Nanobody mutations against 6-carboxy-5,6,7,8-tetrahydropterin synthase

A tyrosine on a helix is the landmark of our site on 6-carboxy-5,6,7,8-tetrahydropterin synthase from Desulfovibrionaceae. Arginines follow it along the helix, and the protein's last strand runs nearby.

The target: MPPIYTIAVAGDFSAAHRLPGHPGPCAAMHGHNFQVTAEICADSLINGMVADFLDVRTAMDAIFADLDHACLNDVPALDPPTAEVLAGYILSRLKARLDDGRVRVTAVTVVESRGLAATCREA

The starting nanobody: QVQLVESGGGLVQAGGSLRLSCAASGSISNALLMGWYRQAPGKQRELVAAIDTAGITEYADSVKGRFTISRDNAKNTVYLQMNSLKPGDTAVYYCNLYQVLRGELYSYWGQGTQVTVSS

Folding the sequences together gives this model.
């Protein structure tokens, strides 16, 4: 069996969200720096890499540009705008941009600024 | 099991138009992202267009202004309107759907439809 190589590429963006119906401080609008880590795998390397870091970062930054604004509650695809829903959304967008016959984005982890983390992975 | 069936491909002269359809065997109302990819002989598969649950779209630079993706949840169908076709658009076009179930991302692919653009 050939080895499976996995890399993790991180990025971040800043946004605010409110979690309606949640008791306590999470019901109020507040801002976070969201740290996003994508896990990417391949069963072979090209130029010694799973994927070119700049290509991965470009894809992440393009997605973050759609999210890097005042309120995630105004992004209808993020209903509700939880870290869990955000992780699934980013994963789907990264797979659309980066997956090919060799490379697969397998998981996205989103960490809120207070250390709350959620991961969505491919089935 | 979701099945995706593409249709609408064919032979068309440069400058012409085609409309691709992707019919799903089940509801697409909860599809997180749907899209069209293409693969020409000897090339890697590439994203052409994607559309999320809210109708926000993304396009490859090479097709912006010429192609339009849309979805009709009532008909469980995604469309790709292809205008001003060029020989470089010749490829097999695949429909794709992503959805999240129980915290995992599932992907579904069609078998593809051939688009050939002659000069």
């Amino acid at each position: 069996m050939p080895p499976i190589y996995t890399i993790a590429v991180a990025g971040d963006f800043s946004a605010a969200h409110r979690l309606p119906g949640h008791p306590g401080p999470c019901a109020a609008m507040h801002g976070h720096n969201f740290q996003v880590t994508a896990e990417i795998c391949a069963d072979s390397l090209i130029n010694g890499m799973v994927a070119d870091f700049l290509d991965v970062r470009t894809a992440m930054d393009a997605i973050f540009a759609d999210l890097d604004h005042a309120c995630l509650n105004d992004v209808p695809a993020l209903d509700p705008p939880t870290a869990e829903v955000l992780a699934g959304y980013i994963l789907s967008r990264l797979k659309a941009r980066l997956d090919d016959g060799r490379v697969r984005v397998t998981a996205v982890t989103v960490v809120e600024s207070r250390g709350l983390a959620a991961t969505c992975r491919e089935a | 099991q979701v099945q995706l069936v593409e249709s609408g491909g064919g032979l068309v002269q440069a400058g012409g138009s085609l409309r691709l359809s992707c019919a799903a065997s089940g509801s697409i109302s909860n599809a997180l992202l749907m899209g069209w990819y293409r693969q020409a002989p000897g090339k890697q598969r590439e994203l052409v267009a994607a559309i999320d649950t809210a109708g926000i779209t993304e396009y490859a630079d090479s097709v912006k202004g010429r192609f339009t993706i849309s979805r009709d949840n009532a008909k469980n169908t995604v469309y790709l309107q292809m205008n001003s076709l060029k020989p470089g658009d010749t490829a097999v076009y695949y429909c794709n759907l992503y959805q999240v179930l129980r915290g995992e991302l599932y992907s579904y692919w069609g078998q593809g439809t051939q688009v050939t653009v002659s000069s």

Every structure and outcome here came from computational prediction, and nothing was measured. Numbering runs sequentially along each chain, without an antibody scheme. All mutations were in the nanobody, and each mutant was built on and compared with the baseline, the best design up to that point.

1. We began with L32R+E58I. In CDR1, L32 lay against target G88, Y89 and S92, while E58 in CDR2 formed salt bridges with target R93 and R97. The mutant was predicted to bind far more weakly and could not be placed reliably. Removing an acid and adding a positive charge probably suited this basic helix poorly.

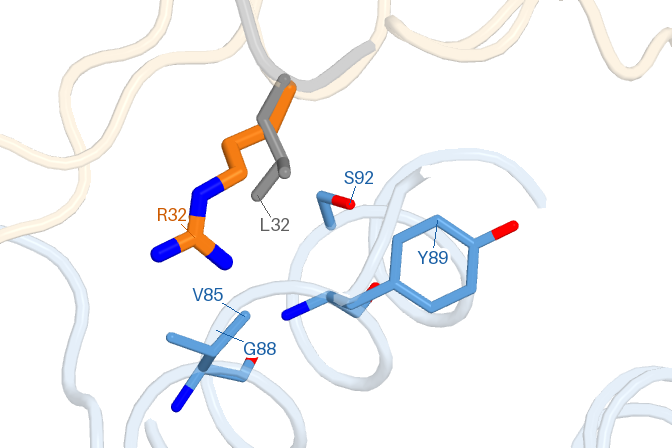
L32R laid onto the earlier design's pose near target G88, Y89 and S92, with the old side chain gray, the new one orange and target residues blue. Dashes in these pictures mark polar contacts in a single prediction; some don't hold up in repeat predictions, and the text doesn't count them.

2. E58W+Y106I changed the same glutamate and a CDR3 tyrosine that touched target A123. The pair was expected to reduce affinity sharply, and no trustworthy complex emerged. Tryptophan cannot form salt bridges with the arginines, although the tyrosine's loss may also have mattered.

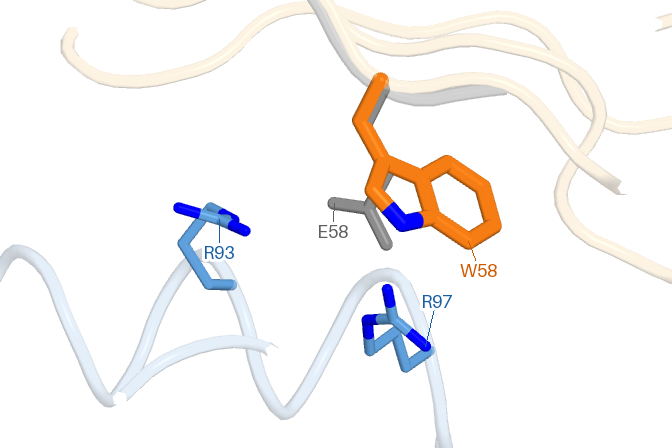
E58W laid onto the earlier design's pose, beside target R93 and R97.

3. Next came D52L+L105N. D52 in CDR2 hydrogen-bonded to target Y89. L105 in CDR3 nestled against target L91, S92 and K95, and its backbone hydrogen-bonded to those of target R121 and A123. Predicted binding was much weaker, with the docking uncertain. Plausibly, each site had received the other's chemistry: a greasy group at a hydrogen bond and an amide at a nonpolar contact.

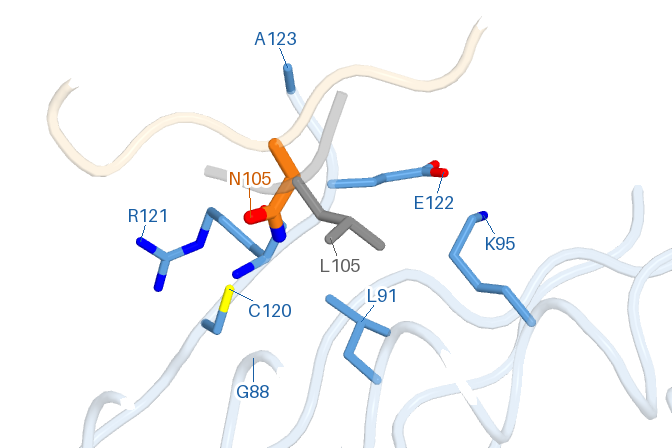
L105N laid onto the earlier design's pose, near target L91, K95, R121 and A123.

4. A54L+L105K altered that leucine again, along with a CDR2 alanine resting on target P76. A large reduction in affinity was expected, and the model found no convincing arrangement. Lysine could have been repelled by target K95, or the new leucine could have crowded the proline.

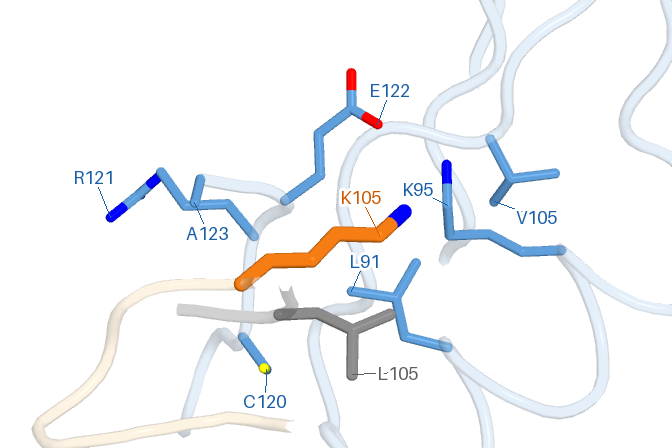
L105K laid onto the earlier design's pose, near target L91, K95 and R121.

5. L33W replaced a CDR1 leucine lying across target S92 and R93. This mutation alone was predicted to weaken binding greatly, leaving the complex unresolved. The likely reason was too little room for an indole ring against the helix.

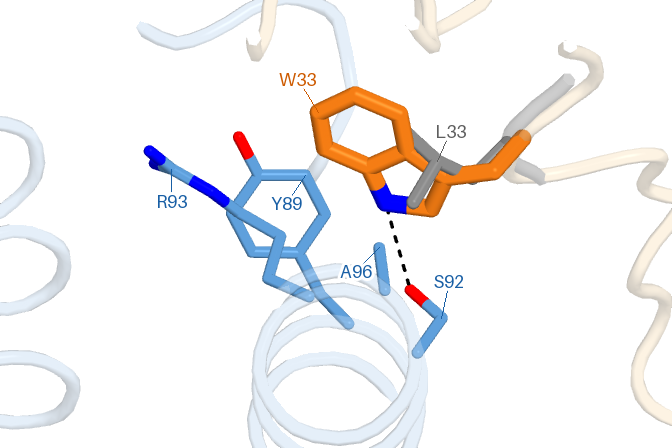
L33W with target Y89, S92, R93 and A96.

6. E58D shortened the acid that paired with target R93 and R97. The mutant was predicted to bind more tightly and became the baseline. Both salt bridges survived, as did the contact with R97, so the partners did not explain the gain. Perhaps the shorter, less flexible side chain held its charge in place more easily.

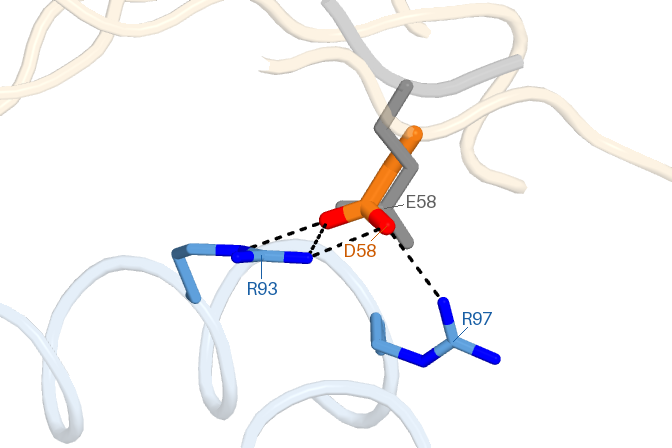
E58D beside target R93 and R97.

7. G103D+E104Y changed neighbors in CDR3. G103 had only grazed target T119, C120 and R121, and E104 touched target A123. Expected affinity fell steeply. Yet D103 made a backbone hydrogen bond to R121, and Y104 contacted both R121 and A123. The added contacts left the loss unexplained, though replacing glycine may have strained the loop.

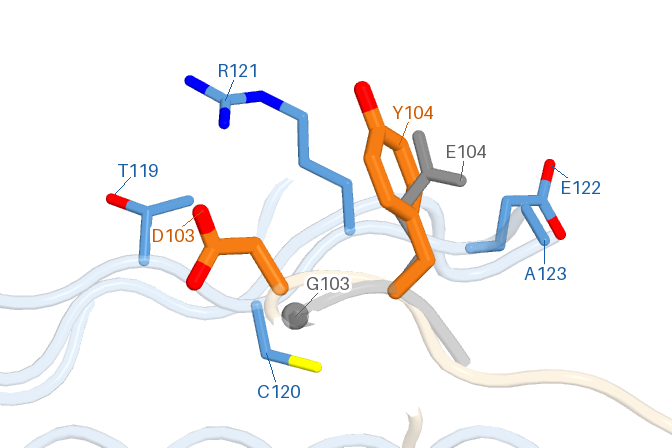
G103D and E104Y along target T119 to A123.

8. In V100T+L105Q, the CDR3 valine had brushed target G88 and C120, while the leucine sat against target L91, S92 and K95. The prediction was for much weaker binding, without a dependable structure. Both mutations put polar groups where hydrocarbon had been, which this patch may have tolerated badly.

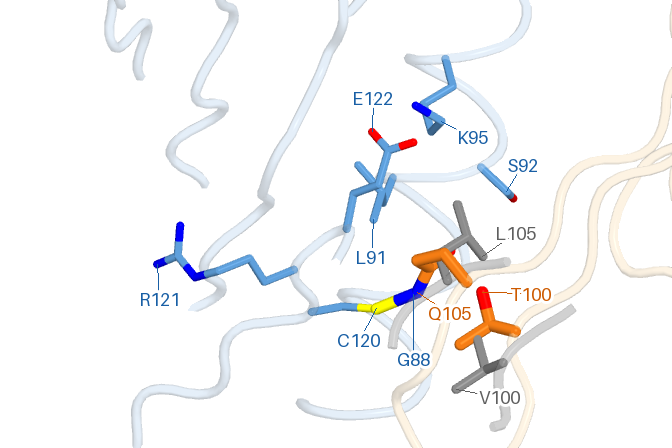
V100T and L105Q near target G88, L91, K95 and C120.

9. L32I+V100A changed the same valine and L32, which in this baseline touched target Y89. The mutant was predicted to bind more weakly. I32 met target G88 and S92, and nanobody G103 gained a backbone hydrogen bond to target R121, but A100 had no lasting contact. Alanine may have been too short to fill the space.

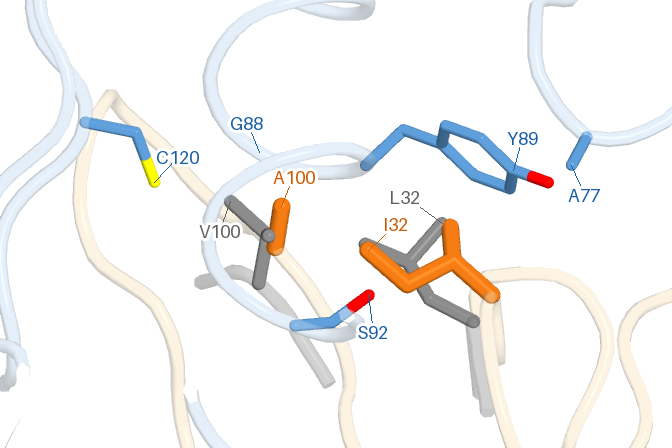
L32I and V100A near target G88, Y89, S92 and C120.

10. N30G+L32I again changed the leucine on target Y89, now with a CDR1 asparagine that had no steady partner. Together they were expected to enhance affinity, and both were carried forward. G30 stayed clear of the target and I32 touched target S92. Nanobody V100 settled against target G88 and C120, and G103 made its backbone bond to target R121. The loops may have seated better, though neither mutation could be credited alone.

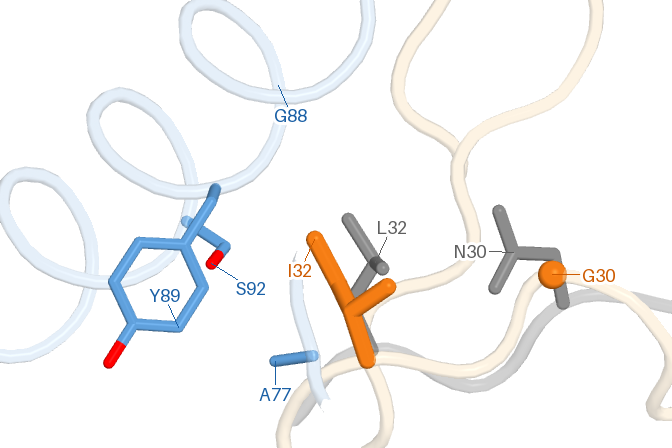
N30G and L32I with target A77, G88, Y89 and S92.

11. Y98N+L105N replaced two CDR3 residues that both leaned on target S92 and K95, the leucine also reaching target L91. Weaker binding was predicted. N98 scarcely reached S92, while N105 kept L91 and the backbone bonds and added a hydrogen bond to S92. Nanobody I32 shifted from S92 to target Y89. The new bond apparently could not make up for the lost packing, including that against K95.

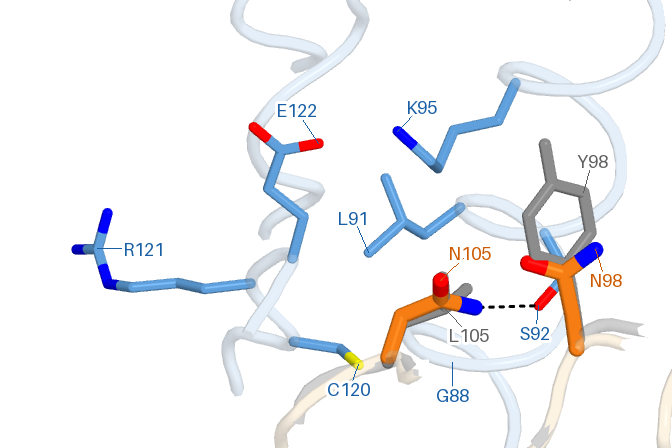
Y98N and L105N near target L91, S92 and K95.

12. D52Q changed the aspartate that touched and hydrogen-bonded to target Y89. It was expected to reduce affinity severely, and the nanobody's position became uncertain. Glutamine can hydrogen-bond too, so the negative charge, the shorter reach or both probably mattered.

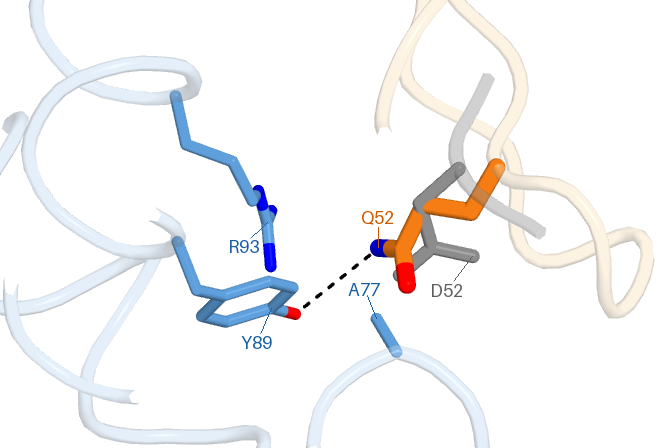
D52Q with target A77, Y89 and R93.

13. I32S+D58E altered the isoleucine on target S92 and restored glutamate opposite target R93 and R97. This mutant was predicted to bind far more weakly. E58 kept the salt bridges, and nanobody framework residue Y37 gained a contact and a hydrogen bond with target A96. However, S32 lost touch with the target, and nanobody G103 lost its backbone bond. Shrinking position 32 may have compounded the reversal of E58D.

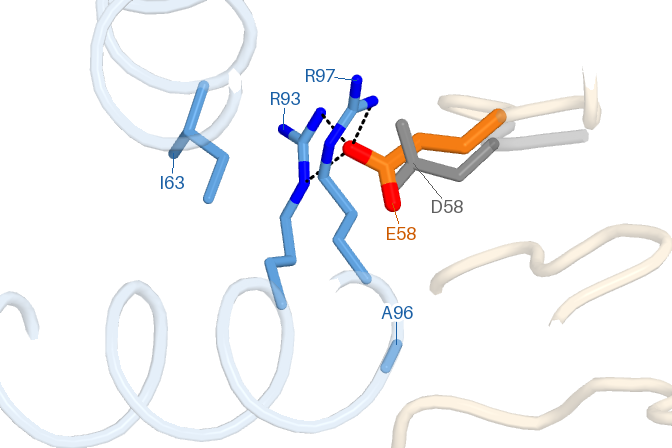
D58E near target R93, A96 and R97.

14. A54G+I56V trimmed two CDR2 residues: the alanine on target P76 and an isoleucine skimming target D66, Y89 and R93. Tighter binding was predicted, making this the new baseline. G54 now only brushed P76, and V56 kept the same faint contacts. Nothing there explained the gain, though less bulk might have eased the loop's fit.

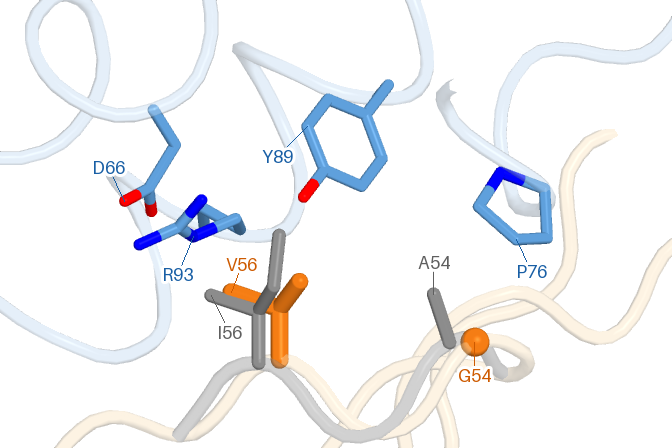
A54G and I56V with target D66, P76, Y89 and R93.

15. Y98K+G103K replaced the tyrosine on target S92 and K95 and the glycine bonded to the backbone of target R121. The expected loss of affinity was large, and no credible binding mode appeared. Lysines near K95 and R121 could have been repelled, and the ring and the glycine's flexibility were gone too.

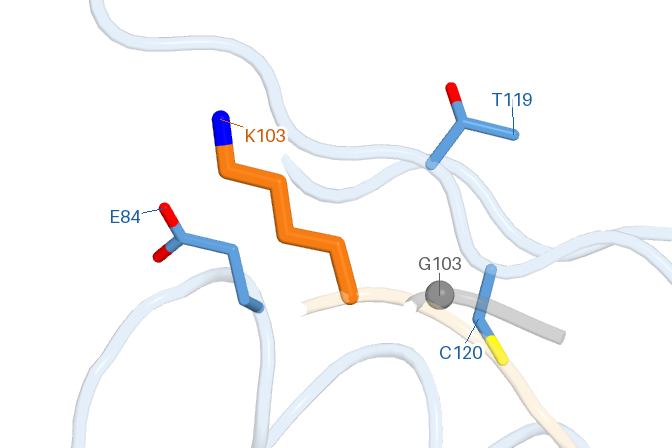
G103K near target E84, T119 and C120.

16. A31N+V56I changed a CDR1 alanine without a stable contact and the valine skimming target D66, Y89 and R93. Predicted affinity was essentially unchanged, so the baseline stayed. N31 found no partner and I56 reached D66, while nanobody V100 lost target G88 and G103 lost its backbone bond. Position 56 seemed to tolerate either size.

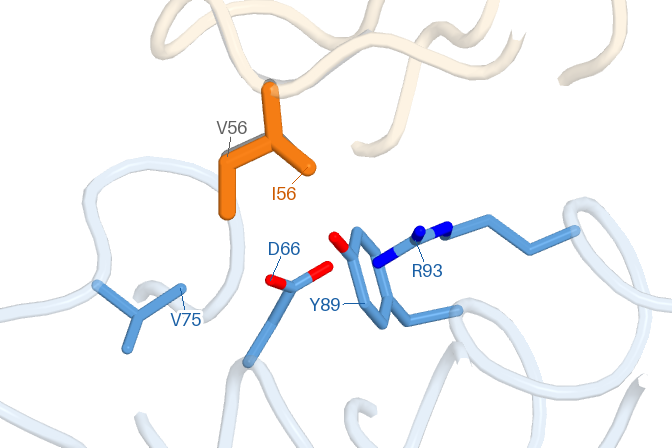
V56I with target D66, V75, Y89 and R93.

17. D52E+D58S changed both CDR2 aspartates. D52 touched target A77 and hydrogen-bonded to target Y89, and D58 paired with target R93 and R97. The combination was expected to reduce affinity. E52 kept the Y89 bond and formed a salt bridge with R93, but lost A77, and S58 held nothing steadily. The longer acid seemed to compensate only partly, leaving R97 without its partner.

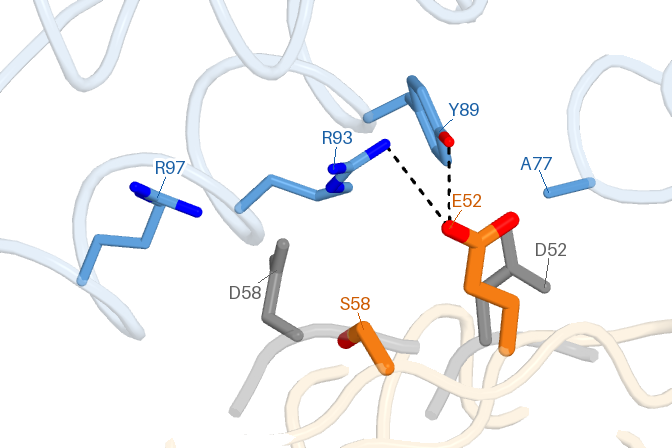
D52E and D58S with target A77, Y89, R93 and R97.

18. T57R+L105N combined a CDR2 threonine that had no steady contact with the leucine on target L91, S92 and K95. Binding was predicted to be much weaker. R57 found no partner. N105 kept L91 and the backbone bonds and hydrogen-bonded to S92, but lost K95. Poorer packing, or extra positive charge near the target's arginines, could have been responsible.

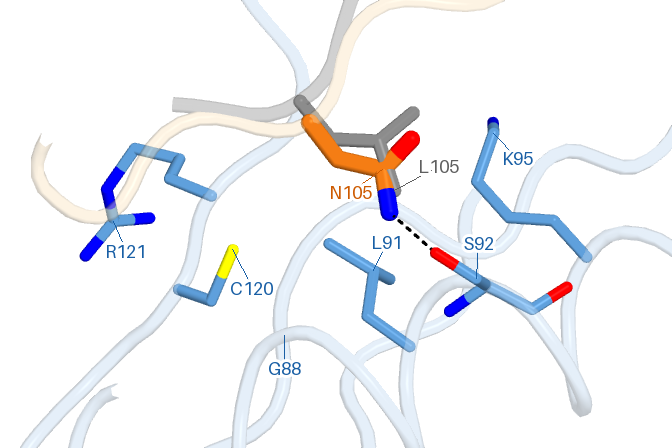
L105N near target L91, S92, K95 and R121.

The best design overall was mutant 14, carrying N30G+L32I+A54G+I56V+E58D. It was predicted to bind far more tightly than the starting nanobody, with a confidently modelled interface.

Its sequence: QVQLVESGGGLVQAGGSLRLSCAASGSISGAILMGWYRQAPGKQRELVAAIDTGGVTDYADSVKGRFTISRDNAKNTVYLQMNSLKPGDTAVYYCNLYQVLRGELYSYWGQGTQVTVSS

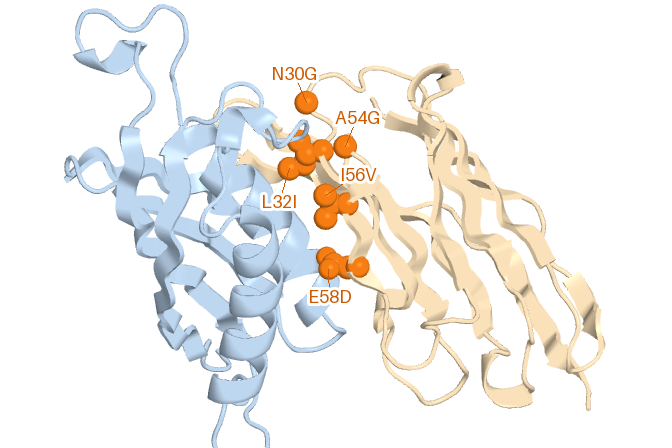
The whole final complex, with the target pale blue, the nanobody pale orange and side chains that differ from the start as orange spheres.

What did this target want? The predictions favored short acids in CDR2: D52 for target Y89, and D58 for target R93 and R97. Along the helix they favored medium-sized nonpolar side chains at nanobody I32, L33, V100 and L105, with the ring of Y98 against target S92 and K95 and framework L47 on target A96. CDR3 held the target's tail through backbone hydrogen bonds from G103 and L105, with E104 and Y106 touching target A123. Glycines at nanobody positions 30 and 54 accompanied predicted gains, though neither was tested alone.

The predictions disfavored tryptophan at nanobody position 33 and glutamine at 52. Every mutant that removed the acid at 58, put a polar residue at 105 or added a positive charge also fared worse, although those always carried a second mutation. Extra contacts alone did not ensure tighter predicted binding, and the gains came from modest changes that preserved the acids and the nonpolar packing.